The target was a response regulator from Xanthocytophaga, possibly just one domain of it.

Target sequence: MISIPTQQILLIEDNADYRWELACCLETSLSNCQIVTLSENEQALAWLSYAPIQPDLILWSVDMMLRDNFQQIVAIRNNSVCKYVPIVGLADYCNEEWILRCYRMGVKAYVVKPHSKGECLALERIIESFQPITTRPTYV

Starting antibody Fv, numbered sequentially along each chain: VH: QVQLQESGPGLVKPSETLSLTCAVSGYENLDRLRFGWIRQPPGKGLEWIGSIRGDDFPIYNPSLKSRVTISVDTSKNQFSLKLSSVTAADTAVYYCAGRKFGKRGNENWGQGTLVTVSS VL: QSVLTQPPSVSAAPGQKVTISCSGSSSNNFATDLSWYQQLPGTAPKLLIYDNDKLASGIPDRFSGSKSGTSATLGITGLQTGDEADYYCGTYSPSKTYVFGGGTKLEIK

Structure prediction before any mutation:
Amino acid sequence: MISIPTQQILLIEDNADYRWELACCLETSLSNCQIVTLSENEQALAWLSYAPIQPDLILWSVDMMLRDNFQQIVAIRNNSVCKYVPIVGLADYCNEEWILRCYRMGVKAYVVKPHSKGECLALERIIESFQPITTRPTYV
Amino acid sequence: QVQLQESGPGLVKPSETLSLTCAVSGYENLDRLRFGWIRQPPGKGLEWIGSIRGDDFPIYNPSLKSRVTISVDTSKNQFSLKLSSVTAADTAVYYCAGRKFGKRGNENWGQGTLVTVSS
Amino acid sequence: QSVLTQPPSVSAAPGQKVTISCSGSSSNNFATDLSWYQQLPGTAPKLLIYDNDKLASGIPDRFSGSKSGTSATLGITGLQTGDEADYYCGTYSPSKTYVFGGGTKLEIK
């Protein structure tokens, strides 16, 4: 019997305190989950290109995506190996222009950054909707 | 300016619980403060015990997780460390440290307190 | 568990420059959270450098930090006898814990 596979999530966030706290919160709350972190946009395509297994989901700070005018997302979407990895944007606040830009660039959800354990539950439910289909056990 | 001071018994018997508090003063906003406990056995290096945000979320060193509890009491401006089932290996100087979230360059440490585990 | 390796000691003369290395796991080439701490004899550690190369509040610029891949370096120029201390690197680990290096004793001869 094959063991239940670990859900792998890539978190791209340049605030070290928030990055660490969010990653720890998610790994504690989600069963069988591993969070890999990056601190710079420019690392994303390189990391995805060398990863032995693609992540099931990318959580990406929206202010970082805005800072490079979505160039790394474009690069990912043009790469035959990683172009289908879903991206969820994490933003400090709702902004209609930024939400529309994220959607147009193929971001799957725009979520306000959680800042408490209770606020993390909404994000956890979104993450669970991206569970790996090919790696989940099949029951008769 | 944030100031931190550890307090608690300097001598703890084996198998008992080590209990320390850290008093916090000189702050403007408690909501996003980050606190940590670090220890240093005599003549040895630093070991992170765990951290907590001022409002709810403890994270522990996995090697200690089964024995450690860190908590905060915002009404008293204190946070605490409890380490159960101590042995001589838990003898160390215990430090508390803290900073405001997003102020990574302004980290403050207490003076440290030696806790000896001995019969 | 520490994944950070530091030399046990380094020595240099007053007025000179010294570097102290900190080596991490090769699997995390892009970490940007490395800090350096100074611990003078009998005192608590003090933050010198955060985020690989940024000076902590009140730290003179004769202290510097750099990081390339999984290796980081603390530089101290214009060495003073008061710089004789233990120096630690520290970072968030891939396992989401905070880890310190084993420490480096700087001797001023």

All structures and outcomes here are model predictions, not experimental measurements.

The first design, heavy R104->Y / light Y92->F, ranked far lower than the start. Heavy R104 in CDR-H3 had formed a salt bridge with target D17, and light Y92 in CDR-L3 had hydrogen-bonded to the same aspartate. With both the charge and that hydroxyl gone, the model could not place the antibody reliably. Neither change could be blamed alone.

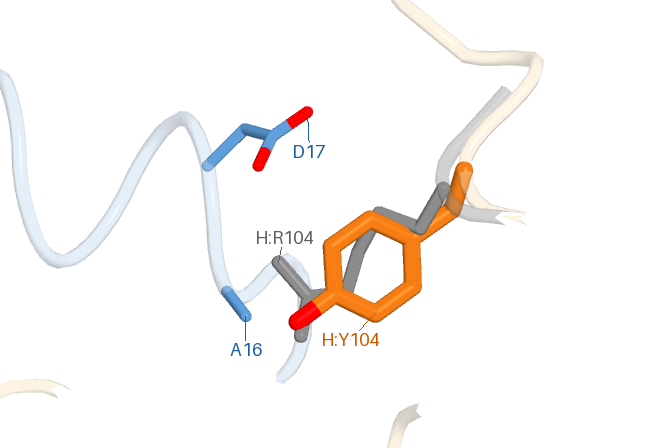
Heavy R104->Y laid onto the earlier pose near target A16 and D17, with the old side chain gray, the new one orange and the target's residues blue. The close-ups each come from a single predicted structure, whose polar contacts are dashed; a bond that most other predictions lack is treated as absent in the text.

Light Y92->L, by itself, was predicted to weaken binding greatly. The tyrosine had rested against target A16 and W20 while bonding to D17. Leucine offers neither a ring nor a hydroxyl, which may be why no dependable pose emerged.

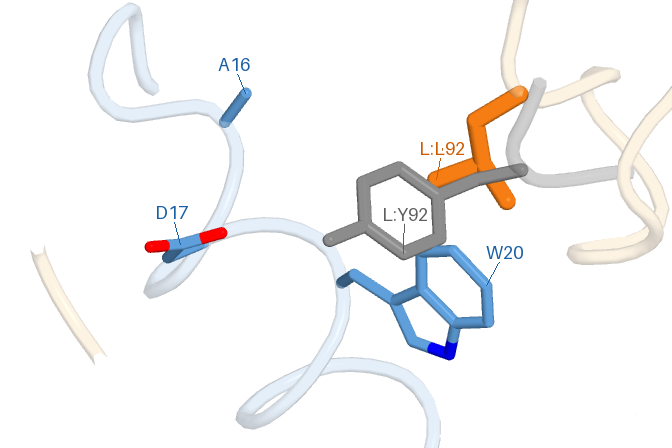
Light Y92->L beside target A16, D17 and W20.

Heavy G102->E, in CDR-H3, left the ranking essentially unchanged. The glycine's backbone hydrogen bond to target D17 disappeared, and the glutamate found no lasting partner. Neighboring heavy F101 gained contacts with target N15 and H115, perhaps in compensation. The starting design remained the current lead.

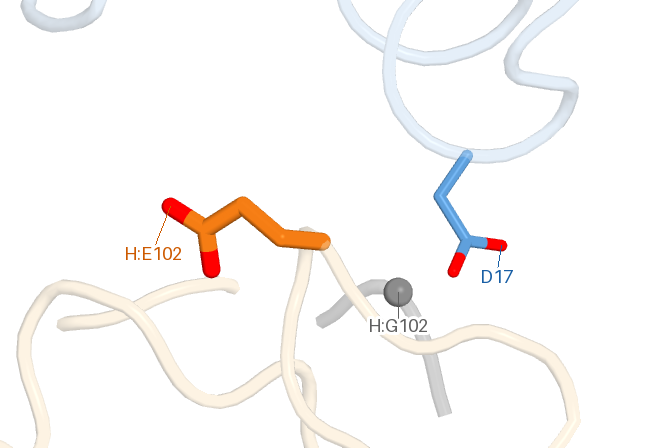
Heavy G102->E beside target D17.

Heavy R99->Y / light Y98->F was computed to be strongly unfavorable. Heavy R99 had also formed a salt bridge with target D17, whereas light Y98 had only grazed W20. The complex could no longer be modelled with confidence. The lost charge seemed the likelier cause, though the changes were not separated.

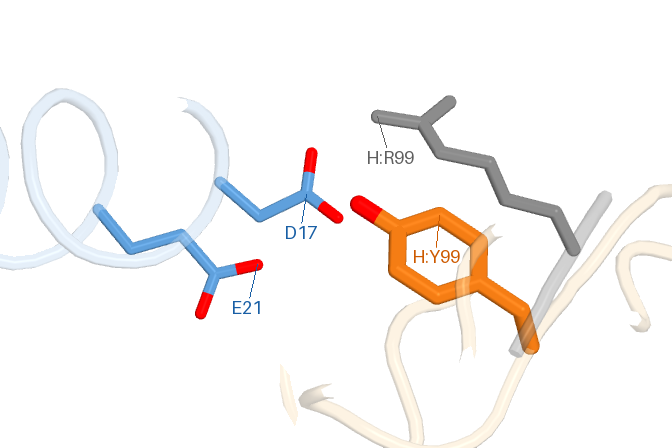
Heavy R99->Y beside target D17 and E21.

With heavy I59->F / light F30->E, the modelled interaction got stronger. In CDR-H2, the phenylalanine kept the isoleucine's contacts with target W20 and C24 and also reached E21, as a broader side chain might. In CDR-L1, F30 had held no stable contact, but E30 lay against target V36 and hydrogen-bonded to Q43 through its backbone. Next door, light A31 settled against target R19 and T37. Either change could have driven the gain, and both went into the new current lead.

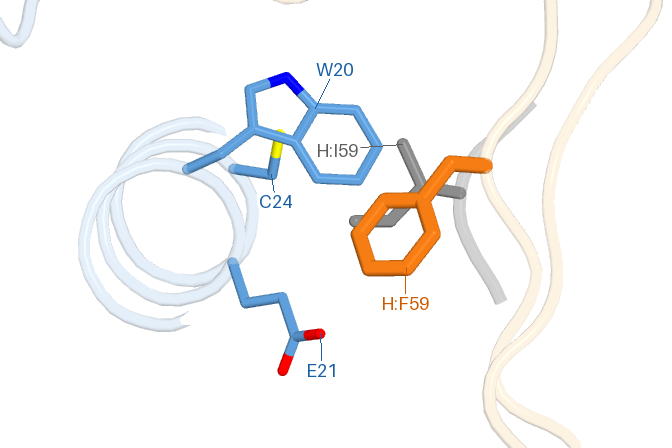
Heavy I59->F beside target W20, E21 and C24.

Heavy F57->M, also in CDR-H2, ranked lower. Neither the phenylalanine in the current lead nor the methionine touched the target consistently, so the contacts gave no explanation. The pose did shift, suggesting that the ring helped shape the loop.

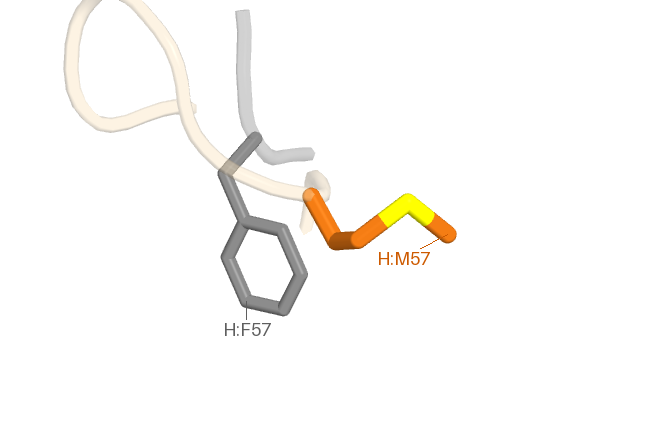
Heavy F57->M with the old binder laid onto the new pose and no target residue close enough to draw.

Light K96->Y, in CDR-L3, was predicted to weaken binding. The lysine had formed a salt bridge with target E27 and a hydrogen bond to the backbone of I35. Tyrosine still lay along target A23, C24 and E27 and hydrogen-bonded to E27, but light E30 lost its hold on V36 and Q43. A neutral ring apparently made a poor substitute for a flexible, positive side chain.

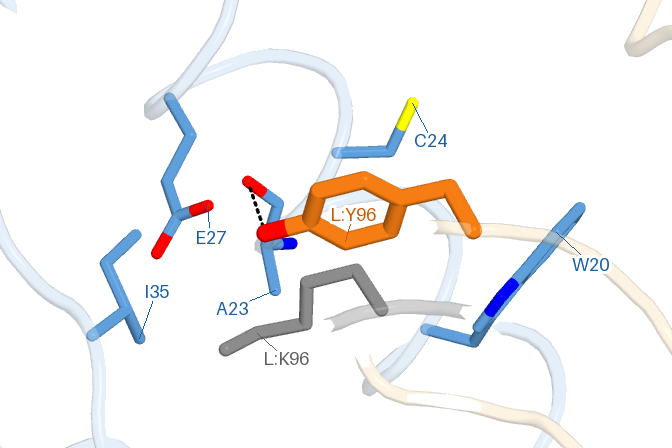
Light K96->Y beside target W20, A23, C24, E27 and I35.

The modelled interaction got much weaker with heavy R34->P. In the current lead, this CDR-H1 arginine formed a salt bridge with target E21. Proline merely brushed D17, and E21 ended up close to heavy D55, a like charge. Heavy W48 and F59 also came away from target W20. Both the missing charge and proline's restricted backbone may have contributed.

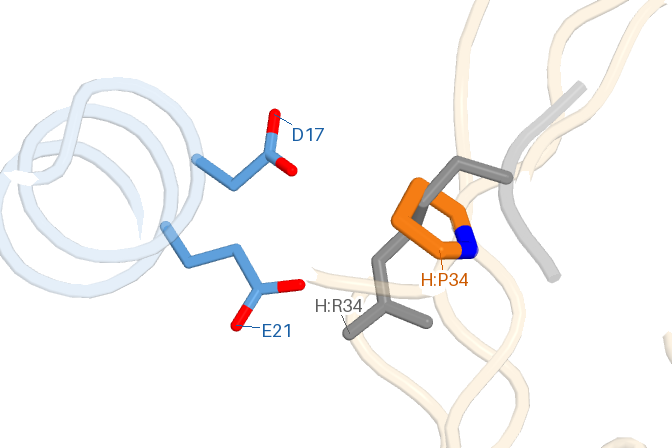
Heavy R34->P beside target D17 and E21.

Heavy D31->N, in CDR-H1, was computed to be favorable and joined the current lead. Neither side chain had a lasting contact with the target. Elsewhere, heavy F101 traded target D17 for H115, light Y92 added packing against D17, and light D33 lost its salt bridge with R19. Removing a negative charge may have suited this acidic patch of the target, but no direct contact accounted for the gain.

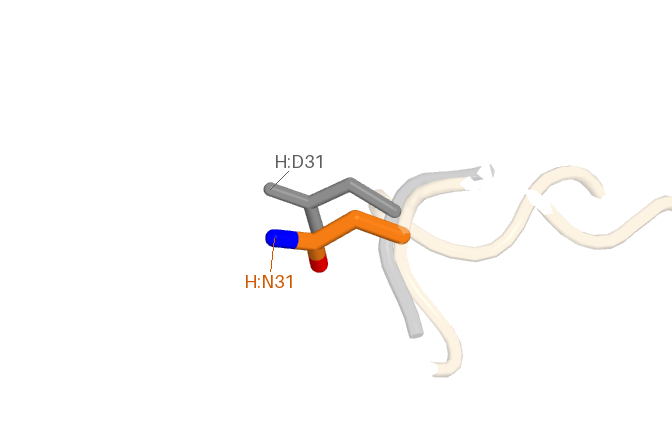
Heavy D31->N with the old binder laid onto the new pose and no target residue near enough to show.

Light A31->Y ranked far below the current lead. The alanine had nestled against target R19, T37, L38 and S39, with a backbone-to-backbone hydrogen bond to T37. Tyrosine kept none of this, and light N28 and E30 lost contacts too. The ring was probably too bulky to let CDR-L1 approach the target's strand.

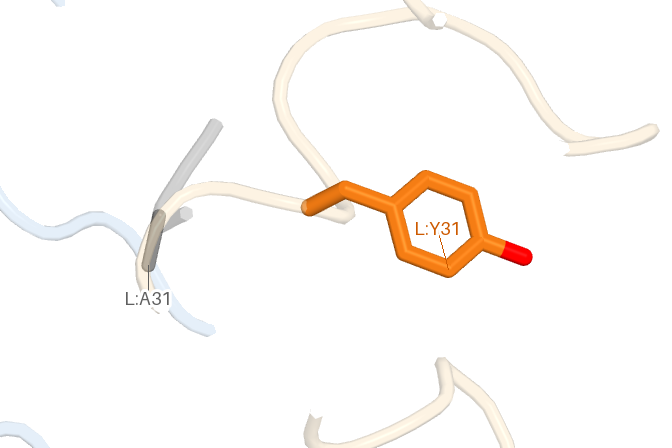
Light A31->Y with the old binder laid onto the new pose and no target residue within drawing range.

Light K96->D was predicted to weaken binding sharply. The lysine had touched target C24 and paired with E27, while the aspartate made no persistent contact. Reversing the charge plausibly turned attraction into repulsion, which would explain why it cost more than the neutral tyrosine had.

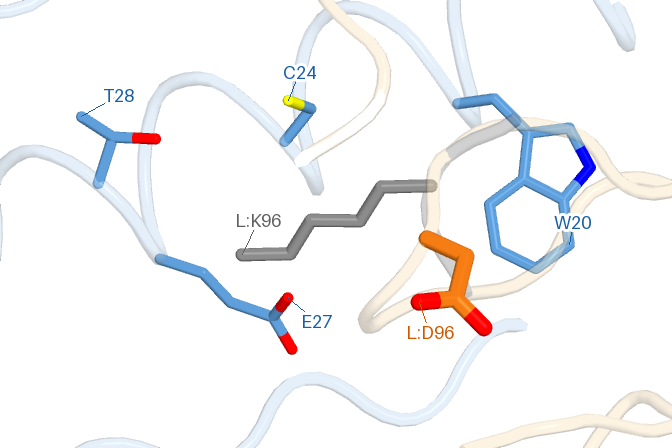
Light K96->D beside target W20, C24, E27 and T28.

For light N29->G / light Y92->F, the modelled interaction got weaker. Position 29 in CDR-L1 only skimmed the target before and after, although adjacent light N28 lost its backbone hydrogen bond to Q43. Phenylalanine at 92 stayed on target W20 but gave up A16 and D17, including the hydrogen bond. That again suggested a role for the hydroxyl, though a more flexible CDR-L1 could have shared the blame.

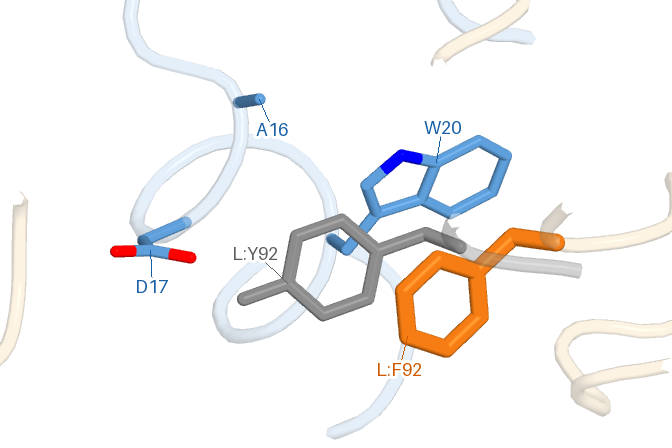
Light Y92->F beside target A16, D17 and W20.

Light T32->A was computed to be highly unfavorable. The threonine had only lightly touched target R19 and S39, and alanine lost even that. Heavy W48 also left target W20, heavy F59 left C25, and light E30 left V36. The threonine's own contacts hardly explained so large a drop, so it may have been supporting the shape of CDR-L1.

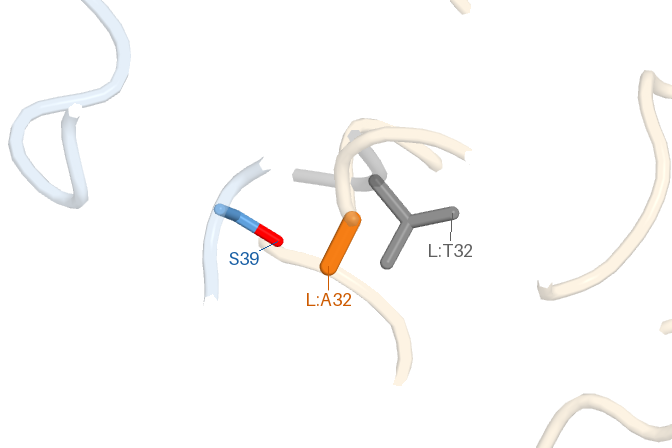
Light T32->A beside target S39.

Light T97->S, in CDR-L3, ranked higher and became the current lead. Serine keeps threonine's hydroxyl but lacks its methyl group. Both residues just grazed target W20, so the contacts left the improvement unexplained.

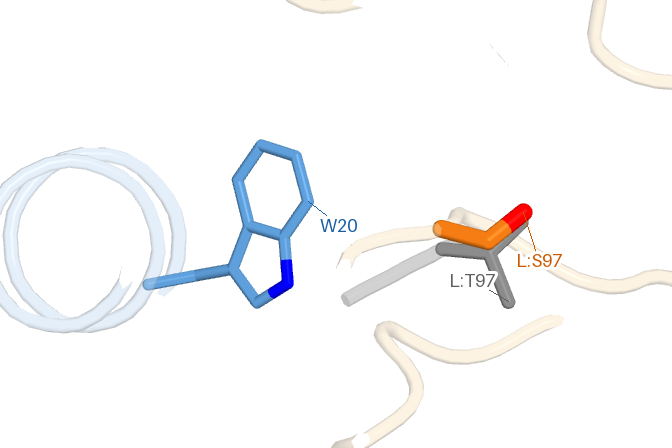
Light T97->S beside target W20.

That design was the best overall. It carried heavy D31->N / heavy I59->F / light F30->E / light T97->S and ranked far higher than the start, with a confidently predicted interface.

Final sequence: VH: QVQLQESGPGLVKPSETLSLTCAVSGYENLNRLRFGWIRQPPGKGLEWIGSIRGDDFPFYNPSLKSRVTISVDTSKNQFSLKLSSVTAADTAVYYCAGRKFGKRGNENWGQGTLVTVSS VL: QSVLTQPPSVSAAPGQKVTISCSGSSSNNEATDLSWYQQLPGTAPKLLIYDNDKLASGIPDRFSGSKSGTSATLGITGLQTGDEADYYCGTYSPSKSYVFGGGTKLEIK

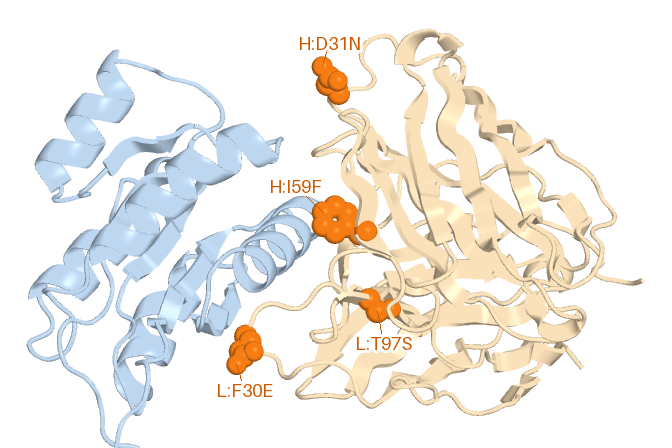
The whole final complex, with the target pale blue, the binder pale orange and the side chains that differ from the start as orange spheres.

So what did this target want? The predictions favored positive and hydrogen-bonding side chains facing its acidic helix: heavy R99, heavy R104 and light Y92 at target D17, and heavy R34 and R53 at E21. They also favored lysine at light 96, which paired with target E27 in earlier leads, although in the final model it touched C24 and hydrogen-bonded to T28.

Aromatic side chains covered the same helix in the best model, with heavy W48, heavy F59 and light Y92 on target W20, and heavy F57 and F59 on C25. Along the target's strand around T37, the predictions favored a close approach by CDR-L1, with a small alanine at light 31 and threonine kept at 32. Away from the main contacts, they preferred the modest changes to asparagine at heavy 31 and serine at light 97.

They argued against stripping charges or hydroxyls from around target D17, placing an acid opposite E27, putting proline at heavy 34 or bulk at light 31, and assuming that a residue with little direct contact was free to change.